The starting design is an 89-residue minibinder modelled against a ferric uptake regulation protein from Bacteroidota.

Target sequence: MTPNTFALIKATLNEYLAKKGLRRTEERYAILKEIYSREDHFEAEELYLAMKVKNFIVSRATVYNTLDLLVDCDLVIKHQFGNKISSRYEKAFERRQHDHLVCTDCQRVSEFCDPRLMNIQKMVGELMEADIHHHSLTFYASCLKKNCEHRKNAPETSSESNRKSN

Starting design: GESEEKKREIRELKRKFAEEMKRELEEEFKKLGIKALVYGVPEEDKLSPRVGVIFEGATEEQLKKAHEIYIRVRLRYFIRYLKELEKIE

The predicted pose of the binder on its target:
Amino acid sequence: MTPNTFALIKATLNEYLAKKGLRRTEERYAILKEIYSREDHFEAEELYLAMKVKNFIVSRATVYNTLDLLVDCDLVIKHQFGNKISSRYEKAFERRQHDHLVCTDCQRVSEFCDPRLMNIQKMVGELMEADIHHHSLTFYASCLKKNCEHRKNAPETSSESNRKSN
Amino acid sequence: GESEEKKREIRELKRKFAEEMKRELEEEFKKLGIKALVYGVPEEDKLSPRVGVIFEGATEEQLKKAHEIYIRVRLRYFIRYLKELEKIE
Repeated sequence: MTPNTFALIKATLNEYLAKKGLRRTEERYAILKEIYSREDHFEAEELYLAMKVKNFIVSRATVYNTLDLLVDCDLVIKHQFGNKISSRYEKAFERRQHDHLVCTDCQRVSEFCDPRLMNIQKMVGELMEADIHHHSLTFYASCLKKNCEHRKNAPETSSESNRKSN
Repeated sequence: GESEEKKREIRELKRKFAEEMKRELEEEFKKLGIKALVYGVPEEDKLSPRVGVIFEGATEEQLKKAHEIYIRVRLRYFIRYLKELEKIE
């Protein structure tokens, strides 16, 4: 039986609450569930209003304090844009994020995911006062392996023939 | 002093957990026939232990499965890390 991913997110919060001597509350779970149902970046007031529309009875203070708690335990990312623009939030455990390495010799594509790239995205958005929704990074590289399988299987390229004819 | 010693101990704990997470992820990806390199990511400002991953030639279907495993394993190790961190702090 594969556990529900949200159950693990909730268990992570429970361990952090226990560490801090804080109570488990249905309001915190409802807020966490609402955050993890979203695919956008949002302001704290937007989250509060969205929960109010869904008839979840939570105070503004509870929503704001819970967001701070979730940021402290790495379940939520906070984006700060300076004193003129409200902070925005998003779930920290993304469903999928990957970037690409393309071999220019054989055009093989390798996917990678490095959480440090989110730090760069966050920094650029904060400095430029932009709500960045996603990024796409592609590295283009020559292969340093002499026995690269993809080069062995690649068709002969005309690029080397063209260089010789010049 | 003692605060600096705790910081060093926490940093070492995060490194150990990232290494264990790396080994489990590589094993899980191997079971699925997914060629991947997993590596620890040093981020002192983050509570959780962190890893990155590079996939070689994975299909879109394999990547979907790999990302689900990646998230699930990271959360399990985060829970275990929090339990161990309490003993230091």

The structures and binding effects described here are plausible, but all are computed rather than measured. Residues belong to the binder unless marked as the target's.

The binder's second strand pairs with a target strand, V53 and F55 forming backbone hydrogen bonds with target C113 and E111. Its second helix lies across target F93 and the target's N-terminal helix, from L8 to K19. On the first strand, Y39 hydrogen-bonds to target D114, and the following loop reaches target D74, P115 and R116.

## Mutant 1

With R74K and E89R, the mutant scores far below the starting design, which remains the working design. R74 originally rests against target F93, and E89 forms a salt bridge with target K19. Reversing that charge could cause repulsion, but the mutant cannot be placed reliably on the target, so the cause is uncertain.

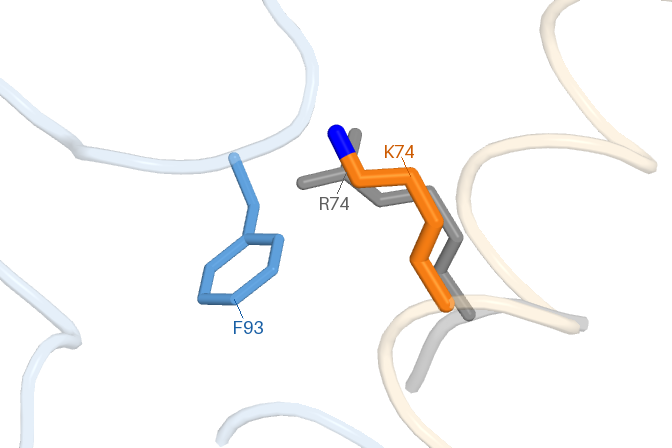
R74K beside target F93, with the old side chain in gray, the new one in orange and the target in blue. The close-ups each come from a single predicted structure, whose polar contacts are dashed; the discussion ignores those that don't recur across predictions.

## Mutant 2

The pair F55Y and K64D is expected to help, and both replacements enter the working design. On the second helix, K64 only grazes the similarly charged target R96, whereas D64 forms a salt bridge with it. Y55 keeps the strand pairing with target E111 but loses the packing there. Better charge matching is a plausible explanation, although neither replacement is tested alone.

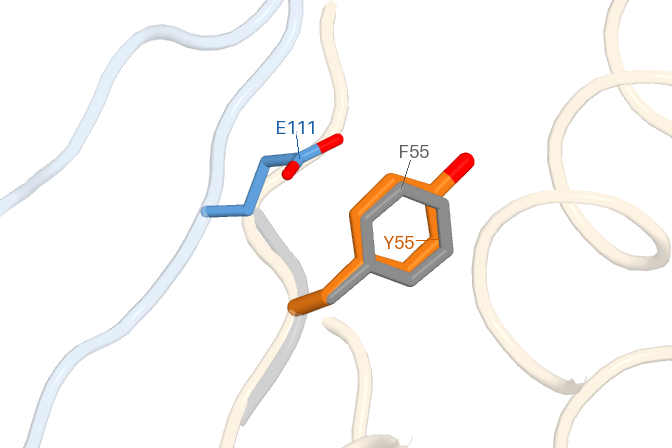
F55Y beside target E111.

## Mutant 3

Combining Y39V, E60Q, H67Y and F78R is expected to hurt greatly. No dependable complex emerges, leaving only the old contacts as a guide. Valine cannot reproduce the hydrogen bond from Y39 to target D114, nor glutamine the salt bridge from E60 to target R96. Also at risk are the bonds from H67 to the target backbone and the fit of F78 against target T12, C73 and D74.

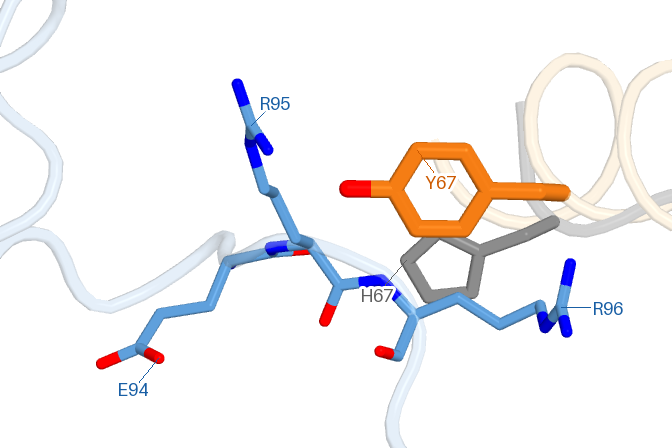
H67Y near target E94, R95 and R96, with the mutant overlaid on the earlier pose.

## Mutant 4

The mutant carrying P42L, V53L, Y70F and L82F scores far below the working design. L53 preserves the strand pairing, but L42 and F70 make no lasting contact, giving up target R116 and C113 respectively. The larger F82 meets target Y16 and K19 instead of target E15 and Y16. S48 and F78 also lose contacts with target D74, suggesting a wider disturbance of the fit.

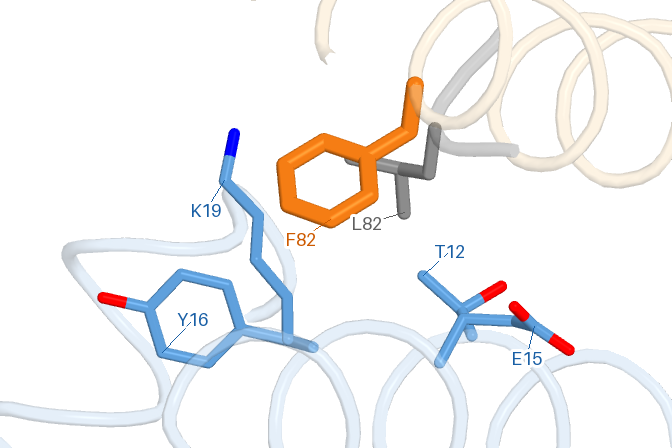
L82F among target T12, E15, Y16 and K19.

## Mutant 5

Together, P42I and L75Y are expected to hurt. Y75 retains the leucine's contacts with target L8, I9 and F93 and adds target T12, while I42 in the loop makes no stable contact. A bulkier, more polar side chain may suit this hydrophobic patch less well. Elsewhere, backbone hydrogen bonds involving target D74 and R96 disappear.

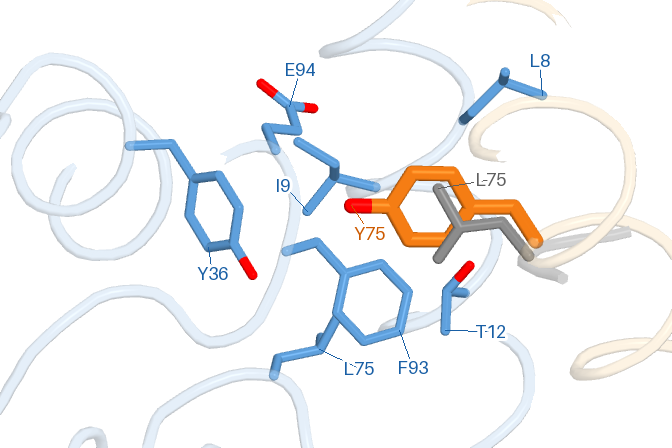
L75Y with nearby target residues, including L8, I9, T12 and F93.

## Mutant 6

Y39D and I71A give a mutant that scores far below the working design. Its position on the target is unresolved. Aspartate would put a negative charge beside target D114, where tyrosine offers a hydrogen bond, and alanine would remove much of the hydrophobic surface that I71 presents to target F93. Either could account for the decline.

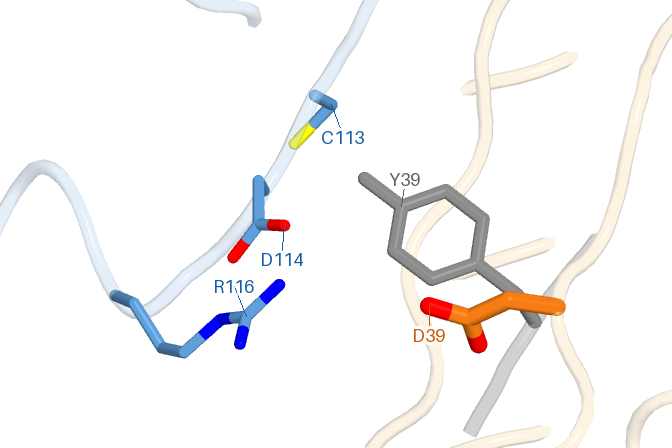
Y39D near target C113, D114 and R116, with the mutant overlaid on the earlier pose.

## Mutant 7

Introducing E9R and R50Q is expected to hurt substantially. Position 9, on the first helix, has no steady partner in either form, and Q50 lies against target P115 as the arginine does. These direct contacts do not explain so large a drop, although the loop loses some of its hold on target R116 and D74.

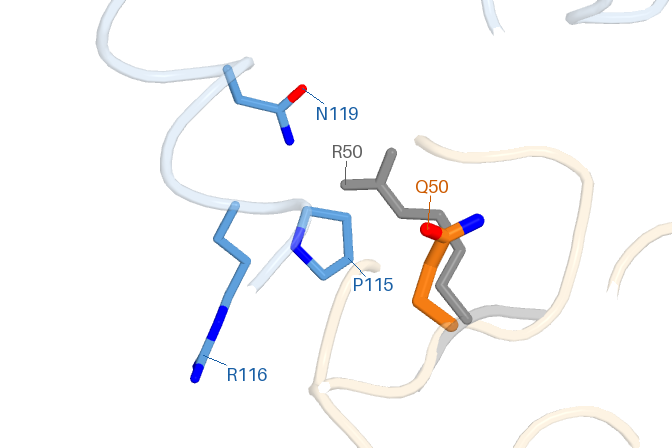
R50Q near target P115, R116 and N119.

## Mutant 8

With H67R and R72Q, the mutant scores above the working design and takes its place. R67 trades the histidine's hydrogen bonds to the backbone of target E94 and R96 for a salt bridge with target E111, despite approaching the positive target R95. Further along the helix, Q72 keeps contact with target L8 and adds a hydrogen bond to target T5. D64 switches its salt bridge from target R96 to target R95, perhaps offsetting the repulsion, while E60 loses its bridge to target R96.

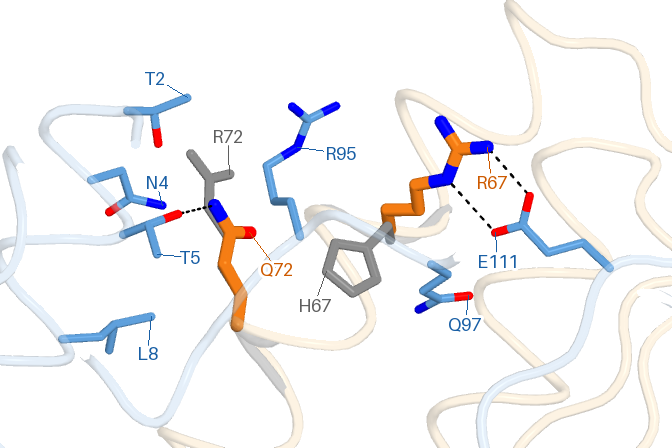
H67R and R72Q with target residues including T5, L8, R95 and E111.

## Mutant 9

The combination of E43L and F78Y is expected to hurt and is not kept. E43 lies against target R116 and hydrogen-bonds to target N119, whereas leucine only brushes them. Y78 retains the ring's contacts and adds a hydrogen bond to the backbone of target C73, but S48 loses one to target D74. In this setting, the losses in the loop may outweigh the gain.

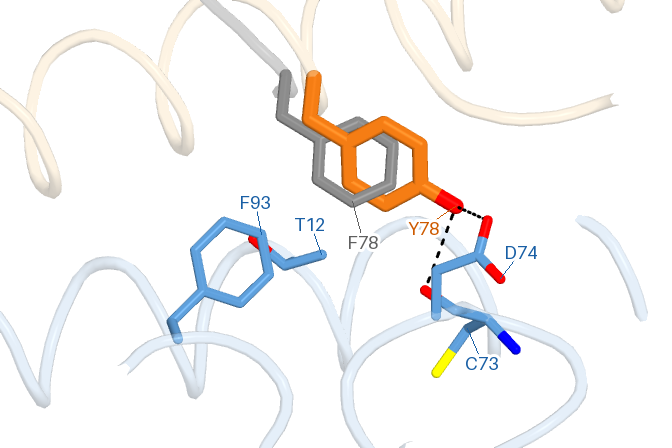
F78Y among target T12, C73, D74 and F93.

## Mutant 10

A mutant with R50Q, V53I, R67H and I69V scores below the working design. Restoring histidine recovers a hydrogen bond to the backbone of target E94 but removes the salt bridge to target E111, and D64 lets go of target R95. Q50 loosens from target P115, I53 adds packing against target C113, and position 69 stays out of the interface. The altered charge pairing may contribute, though its effect is not isolated.

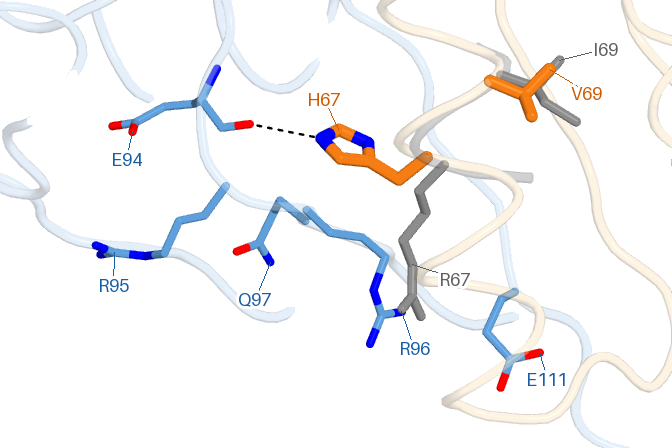
R67H and I69V with target E94, R95, R96, Q97 and E111.

## Mutant 11

As a set, E43L, R50Q, Y70F and F78Y are expected to help, and all are carried forward. L43 now settles against target P115, which Q50 only skims. Y78 again hydrogen-bonds to the backbone of target C73, while F70 has little contact with target C113. Each replacement has already appeared in a lower-scoring mutant, so the combination seems to matter. One possibility is that shortening R50 frees the nonpolar proline surface for leucine.

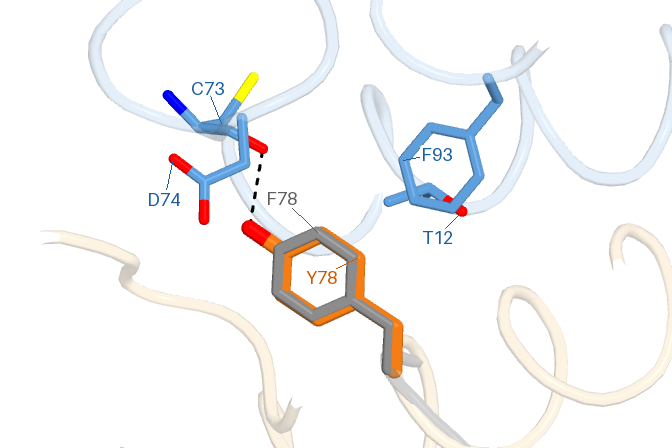
F78Y with target T12, C73, D74 and F93.

## Mutant 12

Adding L47Y and K83T yields a mutant that scores below the working design. L47 touches target Y16 and makes a backbone hydrogen bond to target D74, but Y47 lies against target N119 instead. Neighboring L43 and S48 also lose contacts, suggesting that the loop is displaced. A new hydrogen bond from T83 to target E15 apparently does not compensate.

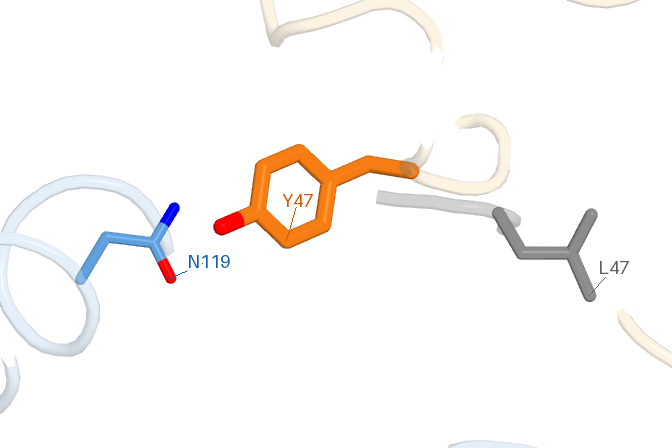
L47Y near target N119, with the old binder overlaid on the new pose.

## Mutant 13

R67H paired with Y78R is expected to hurt considerably. H67 again exchanges the salt bridge with target E111 for bonds to the target backbone. R78 reaches target F93 and hydrogen-bonds to the backbone of target C73 and D74, while S48 loses its bonds to target D74. Arginine may compete with the loop or be costly to bury here, so its added contacts need not be favorable.

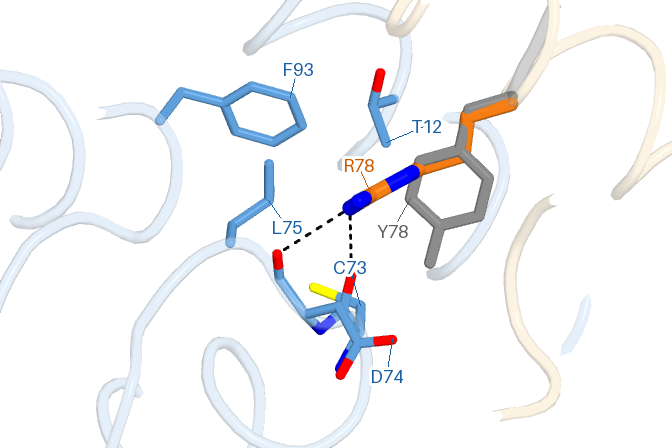
Y78R among target T12, C73, D74, L75 and F93.

## Mutant 14

The L63I and L82N mutant scores far below the working design. I63 keeps its contact with target E111, but the polar N82 gives up the leucine's seat against target E15 and Y16. L47 also parts from target Y16. Loss of nonpolar cover on that aromatic ring is a plausible cause.

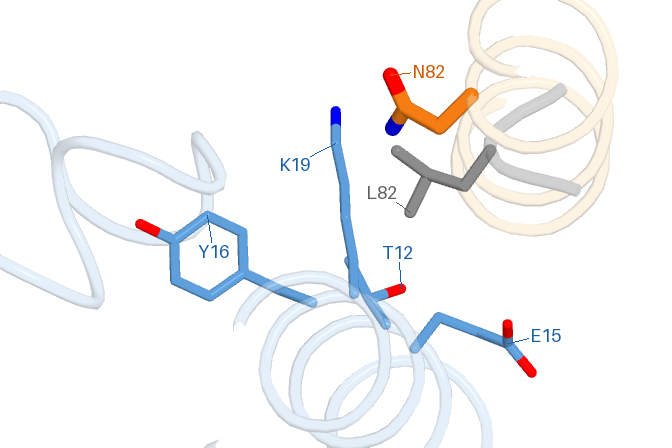
L82N near target T12, E15, Y16 and K19.

## Mutant 15

The replacements Q72T and R76Y are expected to hurt badly. Q72 hydrogen-bonds to target T5, and both original side chains lie against target L8, whereas neither new one holds a lasting contact. Threonine may be too short and tyrosine too rigid to reach this helix. In the loop, L47 also loses target Y16 and D74.

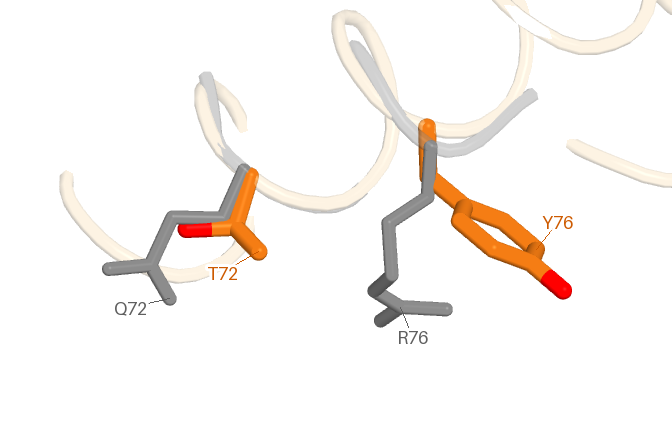
Q72T and R76Y, with the old binder overlaid on the new pose and no target residue near enough to draw.

## The resulting design

Mutant 11 is the best design overall and scores far above the start, with a confidently predicted interface. It carries E43L, R50Q, F55Y, K64D, H67R, Y70F, R72Q and F78Y.

Final design: GESEEKKREIRELKRKFAEEMKRELEEEFKKLGIKALVYGVPLEDKLSPQVGVIYEGATEEQLDKAREIFIQVRLRYYIRYLKELEKIE

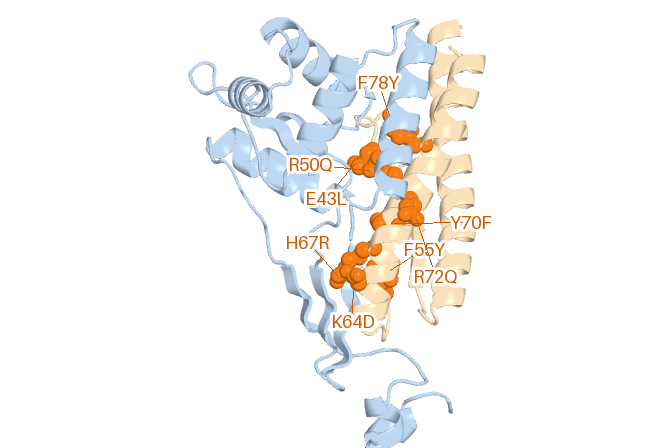
The final complex, with the target in pale blue, the binder in pale orange and the side chains that differ from the start as orange spheres.

## What the target wants

The predictions favor a binder that pairs its backbone at positions 53 and 55 with target C113 and E111, and covers the target's nonpolar surfaces with its second helix. That means aliphatic side chains at 71 and 75 for target F93, L8 and I9, an aromatic ring at 78 near target T12, and leucine at 82 against target Y16.

Around this core, they favor matched polar groups: an acid at 64 for target R95, arginine at 67 for target E111, glutamine at 72 for target T5, tyrosine at 39 for target D114 and an acid at 89 for target K19. In the loop, L47 and S48 hold target D74, and leucine at 43 is favored only in the set that includes Q50 and F70.

The predictions disfavor mutants that put like charges at 39 or 89, arginine at 78, larger rings at 47, 75 or 82, or a small polar residue at 82, as well as those that release target L8 at 72 and 76. Lost hydrogen bonding between S48 and target D74 recurs among the lower-scoring designs. Since every mutant combines replacements, these preferences are inferences that depend on the surrounding residues.